# Mutational analysis of a minibinder against ThiS

The target was the bacterial thiamine biosynthesis protein ThiS.

Target sequence: MPTATIKLYSVLAQHLPPGAEKNTAPLQIDAATTVGGLIGSLNLPPQHCHLVLLNGVFVPPDARGSTPVRDGDALAIWPPVAGG

Starting binder sequence: DAVEEIAELVFDLAMGDNSAEKKLKRAIKTSGVSKATLRMLFRAFMPGSKNAKILGRIYESIQ

The two are predicted to dock like this:
Amino acid sequence: MPTATIKLYSVLAQHLPPGAEKNTAPLQIDAATTVGGLIGSLNLPPQHCHLVLLNGVFVPPDARGSTPVRDGDALAIWPPVAGG
Amino acid sequence: DAVEEIAELVFDLAMGDNSAEKKLKRAIKTSGVSKATLRMLFRAFMPGSKNAKILGRIYESIQ
């Protein structure tokens, strides 16, 4: 079963499934899964998906819908700094 | 992943955890993360004037 690791920081951590550890949870994916698709399926508010790294590589907003997520990938998402 | 670790530390620093700066300096030295990547992370989380001061200080200590 293809699985990616999702890491959600700060206010985004409330969107992790139960049993997540240290901002981190496994997530099932398939051949059609993209970064943008995961953001949508996890109901992450777009205004809070500020920095997105796929395996440590920055994924700008215009690339998220076309960037595939594959087995063993790590996707990390941070919100903007509040009040900044 | 070194870039993720550095992003965590930059975020912590931006949120007011000043102890993150020492950890950040060490992580940058050991990972060899590019200046472009580091600049991108600071722009993501820091106001421009604060960004320039902190980033300049970090590069001085790394040299």
């Amino acid at each position: 079963m293809p699985t990616a690791t999702i890491k959600l920081y700060s206010v985004l951590a409330q969107h992790l499934p139960p049993g997540a550890e240290k901002n981190t949870a496994p997530l099932q994916i398939d051949a059609a899964t993209t970064v943008g698709g995961l953001i949508g399926s996890l109901n992450l508010p777009p205004q809070h998906c500020h920095l997105v790294l796929l395996n440590g590589v920055f994924v700008p907003p215009d690339a998220r819908g076309s960037t595939p997520v594959r087995d063993g990938d790590a996707l990390a998402i941070w919100p903007p700094v509040a009040g900044g | 992943d070194a870039v993720e670790e550095i992003a965590e530390l930059v975020f912590d620093l931006a949120m007011g955890d000043n102890s993150a700066e020492k950890k950040l300096k060490r992580a940058i030295k050991t990972s060899g993360v590019s200046k472009a990547t580091l600049r991108m992370l600071f722009r993501a989380f820091m106001p421009g004037s604060k960004n320039a001061k902190i980033l300049g200080r970090i590069y001085e200590s790394i040299q």

All structures were computed, and each effect was judged by a structure prediction model's interface score, with nothing measured in the laboratory.

## Contacts on helices 1 and 3

Step 1 combined the binder mutations E8→N and L41→R. In helix 1, E8 had hydrogen-bonded to and rested against target Y9, while L41 in helix 3 had touched target L51. The variant was far inferior by the score, and the starting design remained the incumbent. It could not be placed reliably on the target, so its contacts were unknown. A charge beside the hydrophobic L51 may have been costly, but the two mutations were not tested separately.

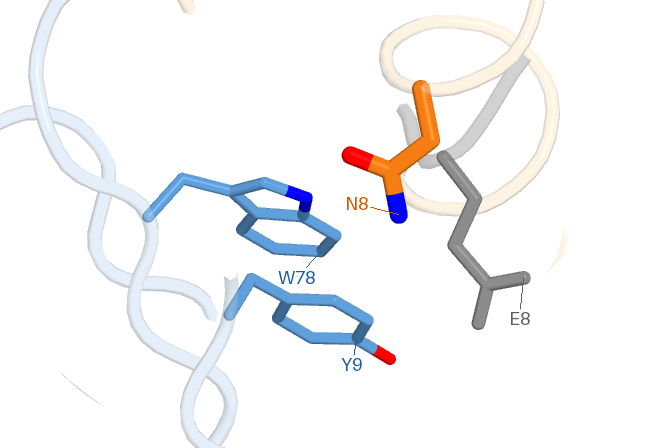
E8→N near target Y9 and W78, with the variant laid onto the earlier pose (old side chain gray, new one orange, target residues blue). These views use one predicted model apiece and draw its polar contacts as dashes; only those that persist from model to model count as bonds in the text.

Step 2 paired D1→S with A44→M. Binder D1 had only grazed target N55 and G56, and A44 had made a backbone hydrogen bond to target H50. The modelled interaction got stronger, and both mutations were carried forward. M44 kept the hydrogen bond and added packing against target H50, L51 and F58, whereas S1 just brushed G56. A flexible, nonpolar side chain covering this patch was the likelier explanation, although it was not isolated.

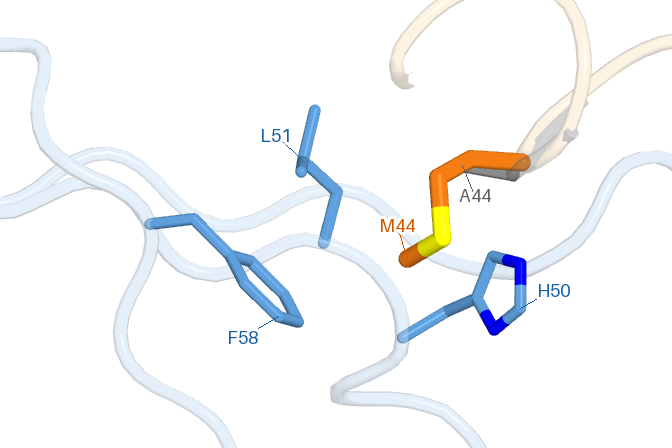
A44→M with target H50, L51 and F58.

## Positions outside the contact surface

Step 3 introduced K22→S in helix 2 and G32→N in a loop, where neither original residue had consistently touched the target. The pair was predicted to be harmless but offered no gain, so it was not kept. The new residues also stayed clear of the target, which probably explained the result.

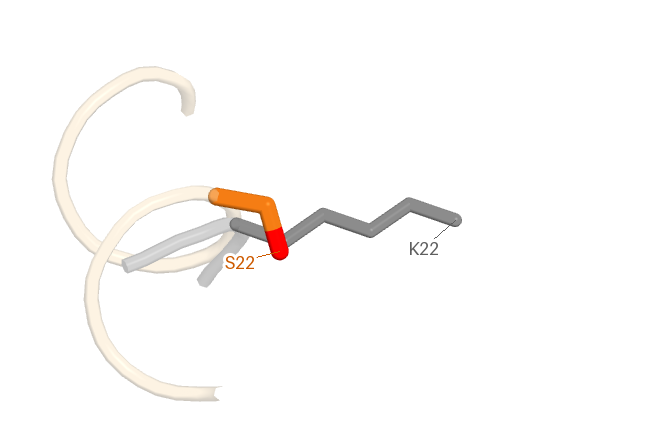
K22→S, with no target residue close enough to draw.

In step 4, K50→G and E60→R replaced a loop residue and a helix 4 residue, both without lasting target contacts. This variant was superior by the score and became the incumbent. Neither G50 nor R60 engaged the target, so the contacts did not explain the gain. An effect on loop geometry or charge distribution was possible.

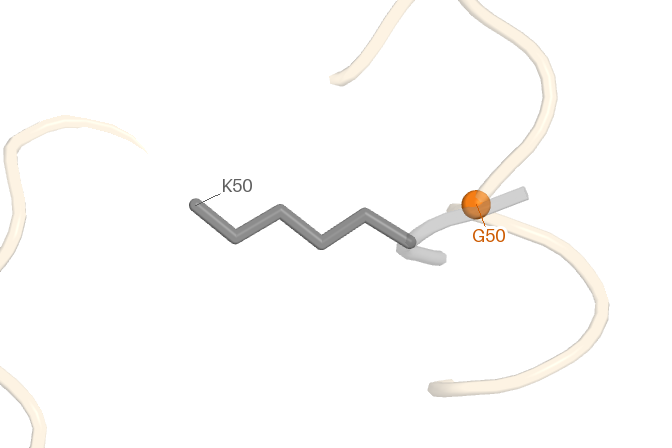
K50→G, with no target residue near enough to show.

## Helix 1 against the target's strands

Step 5 made E4→I and A7→W together. Binder E4 had formed a salt bridge with target K7 and touched A76, and A7 had sat against target W78. The combination was predicted to be harmful and was dropped. I4 contacted target K7, L53, G56 and A76, and W7 reached L51 as well as W78. Elsewhere, binder E8, F45 and P47 gained contacts, while M15, M40 and L41 lost theirs with target V81, F58 and L51, respectively. This redistribution suggested that the added bulk had shifted the binder's seating.

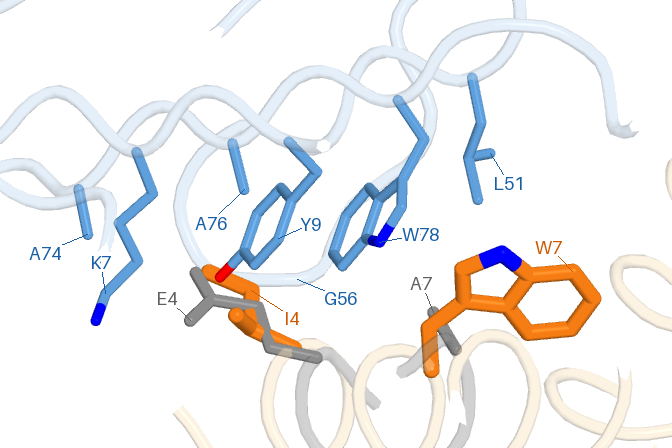
E4→I and A7→W among target K7, Y9, L51, G56, A76 and W78.

## Helix 2

Step 6 tested K29→R alone, at a lysine with no regular partner on the target. The modelled interaction was essentially unchanged, and the incumbent stayed. R29 found no partner either and preserved the positive charge, so the target presumably faced much the same binder.

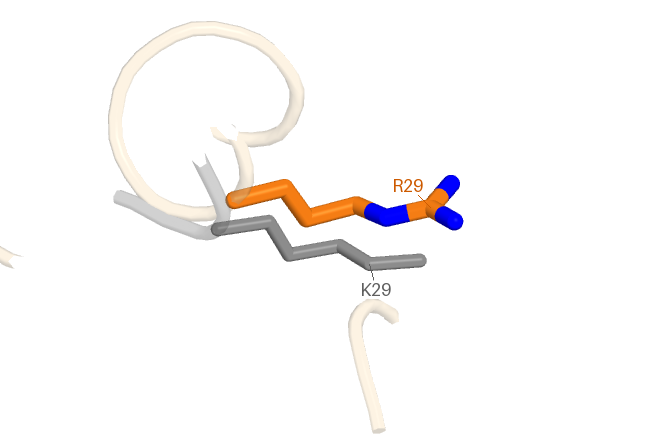
K29→R, with no target residue within drawing distance.

## The hydrophobic center and its surroundings

Step 7 joined A14→F to F45→Q. Binder A14 had touched target V81, and F45 had spanned target H50, L51, W78 and V81. The modelled interaction got weaker, and neither mutation was retained. F14 still touched only V81, while Q45 kept only L51. Replacing a well-surrounded aromatic ring with a polar amide was the probable cause, though F14 could have contributed.

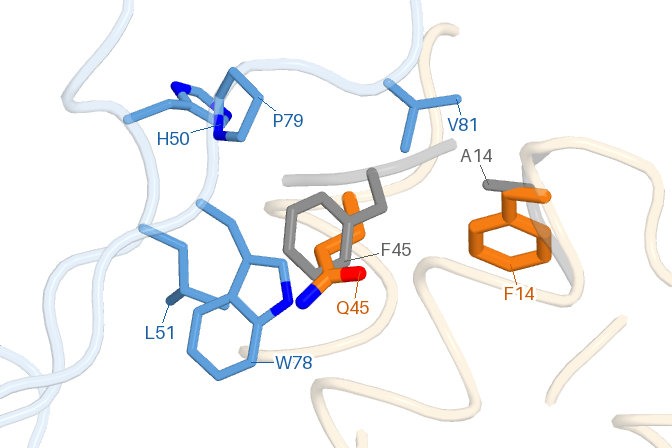
F45→Q and A14→F with target H50, L51, W78, P79 and V81.

Step 8 applied A7→V and A14→G to the alanines lying against target W78 and V81, respectively. The result was inferior by the score and was discarded. V7 still met W78, but G14 scarcely reached V81, and binder V3, E4 and L41 lost their packing against target G56, A76 and L51. Either crowding by the branched valine or a helix loosened by glycine could have been responsible.

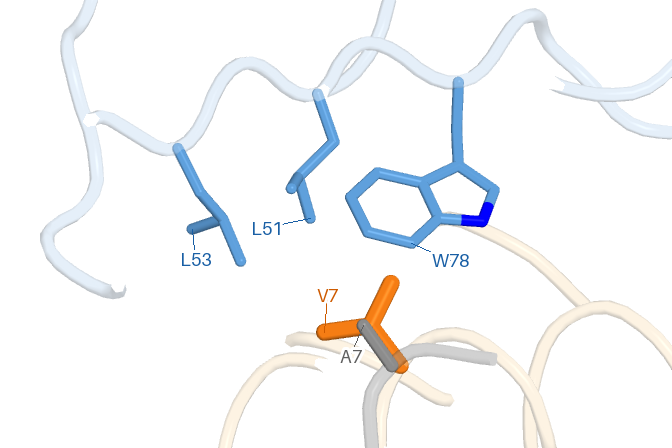
A7→V beside target L51, L53 and W78.

Step 9 consisted of L38→K, at a helix 3 leucine that had made no persistent target contact. It was predicted to be helpful and entered the incumbent. K38 made no such contact either, but helix 1 changed partners: the salt bridge to target K7 passed from binder E4 to E8, and E4 settled against target W78. The benefit therefore appeared indirect, perhaps because lysine suited a position outside the interface better than leucine did.

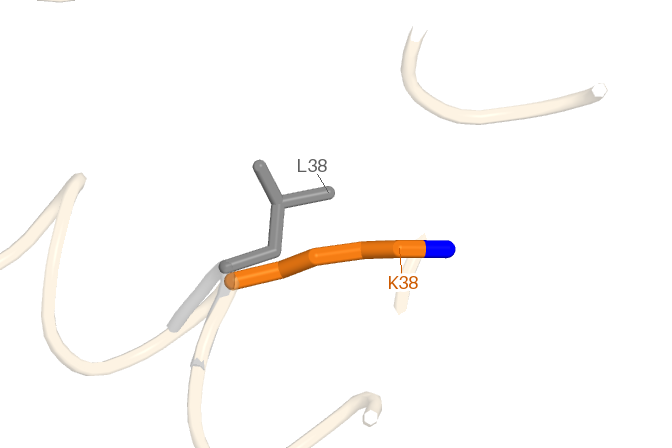
L38→K, with no target residue close enough to include.

In step 10, A7→L was combined with S49→N. Binder A7 had abutted target W78, and the loop residue S49 had made only glancing contact with target V81. The modelled interaction became much weaker, and the incumbent was retained. No dependable binding geometry emerged. Crowding at position 7 would have been consistent with steps 5 and 8, but each of these variants carried a second mutation.

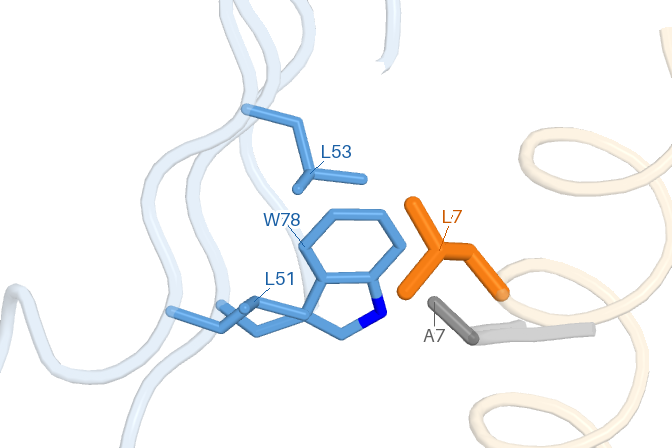
A7→L near target L51, L53 and W78, with the variant laid onto the earlier pose.

## The binder's N-terminal edge

Step 11 examined V3→S, at a valine that had lain against target L53 and G56. The variant was level with the incumbent by the score and was not adopted. S3 lost L53 but stayed against G56 and hydrogen-bonded to its backbone. The polar bond may have offset the lost nonpolar contact.

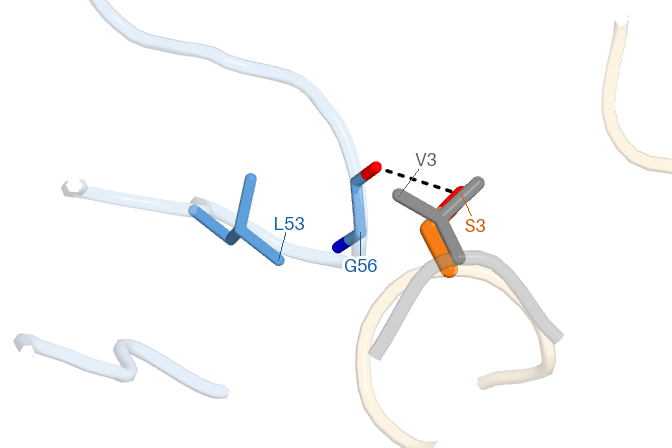
V3→S with target L53 and G56.

The mutation in step 12 was E4→W. In the incumbent, E4 hydrogen-bonded to target Y9 and leaned on W78. The substitution was predicted to be harmless, with no advantage, and E4 stayed. W4 preserved both interactions and added packing against target K7, A74 and A76. The position evidently had room for a large ring, but the wider contact did not translate into a computed gain.

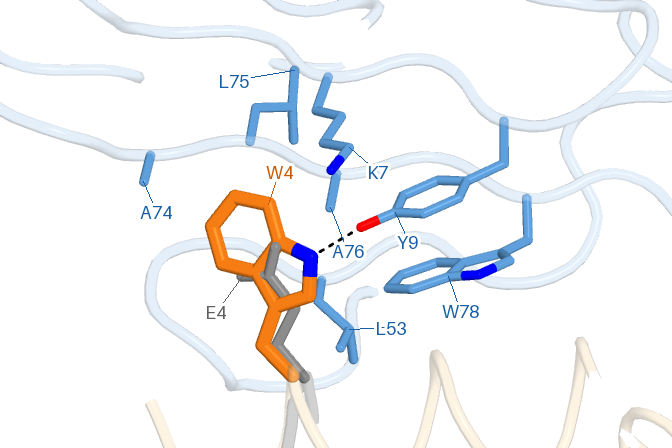
E4→W among target K7, Y9, A74, A76 and W78.

Step 13 returned to the valine beside target L53 and G56 with V3→H. The modelled interaction held about steady, and valine was kept. H3 touched only G56, and the salt bridge to target K7 moved from binder E8 back to E4. Together with step 11, this suggested that position 3 did not need to reach L53.

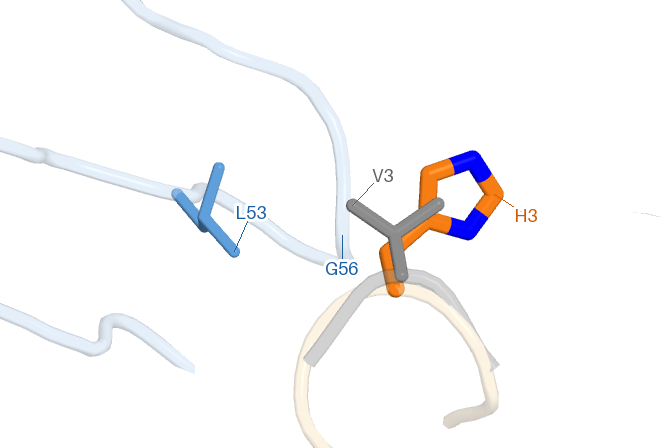
V3→H next to target L53 and G56.

Step 14 coupled S1→N with G50→K, which restored the original lysine. Binder S1 had skimmed target G56, and G50 had lacked a stable contact. The variant was comparable by the score and was set aside. N1 lightly touched target N55 and G56, and K50 remained unengaged. This hinted that E60→R had mattered more than K50→G in step 4, although the accompanying mutation left that uncertain.

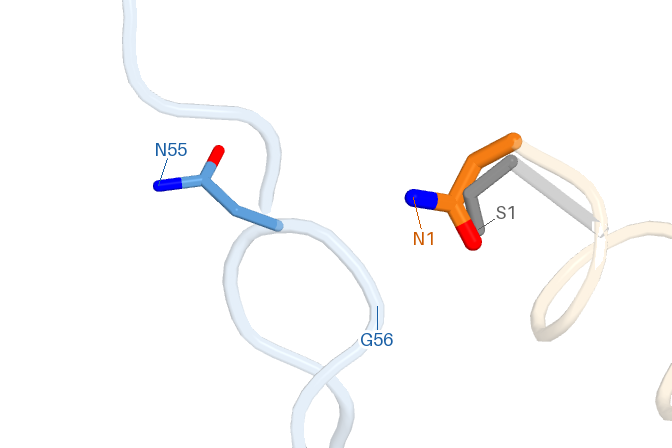
S1→N near target N55 and G56.

## Contacts with the target's aromatic residues

Step 15 made the single mutation A7→I at the alanine facing target W78. It was predicted to be very harmful and was rejected. I7 touched target L51 as well as W78, but binder V3 lost target G56 and binder L41 lost target L51. The salt bridge to target K7 also switched from E8 to E4. The L41 contact had likewise disappeared in the W7 and V7 variants, suggesting that side chains larger than alanine disturbed the joint fit of helices 1 and 3. Size alone did not set the penalty, since the tryptophan variant had suffered less.

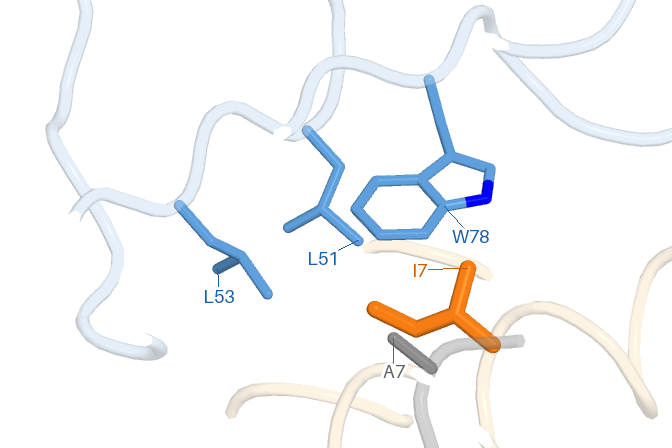
A7→I with target L51, L53 and W78.

Step 16 brought together E8→M and M40→F. Binder E8 had formed a salt bridge with target K7 and had both hydrogen-bonded to and packed against Y9, while M40 had touched target F58. The modelled interaction was about as strong as before, so the incumbent stood. M8 kept only the Y9 packing, and binder E4 took over the salt bridge. F40 contacted target L51 and F58, while binder M44 lost F58. Neighboring residues seemed to have traded roles with little net effect.

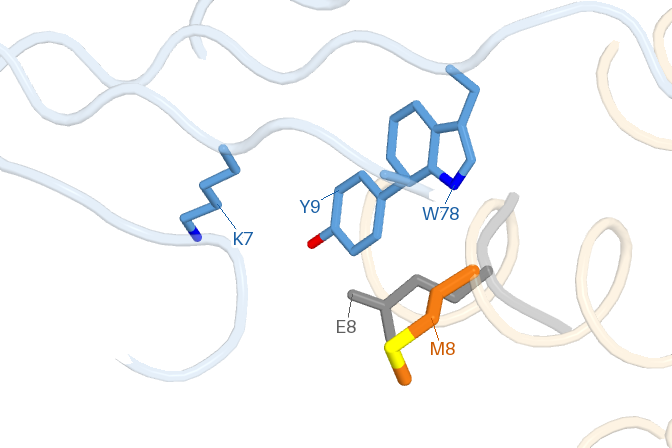
E8→M beside target K7, Y9 and W78.

## The interface as a whole

The best design was the incumbent from step 9, which carried D1→S, L38→K, A44→M, K50→G and E60→R. It was far superior to the starting design by the score, and its interface was predicted with confidence.

Final binder sequence: SAVEEIAELVFDLAMGDNSAEKKLKRAIKTSGVSKATKRMLFRMFMPGSGNAKILGRIYRSIQ

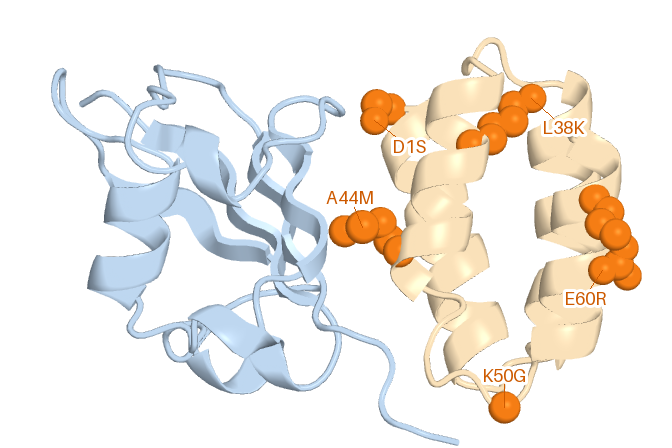
The final complex, with the target pale blue, the binder pale orange and side chains that differ from the start as orange spheres.

The predictions favored a closely fitted hydrophobic face built from binder helices 1 and 3. On helix 1, this meant a small alanine at position 7 against target W78. Binder F11 covered target S10, W78, P79 and V81, and A14 and M15 also met V81, although F11 and M15 were never varied. On helix 3, the favored arrangement had an aromatic F45 across target H50, L51, W78 and V81, with nonpolar M40, L41 and M44 over the L51 and F58 patch.

The edge was more permissive in the models. Binder position 3 accepted serine or histidine, and either E4 or E8 could be replaced while the other remained available to pair with target K7. Positions outside the interface also counted, with lysine preferred to leucine at 38. The predictions argued most clearly against enlarging A7. Less certainly, because the evidence came from paired mutations, they disfavored polar or charged residues at 41 and 45 and replacements of A14.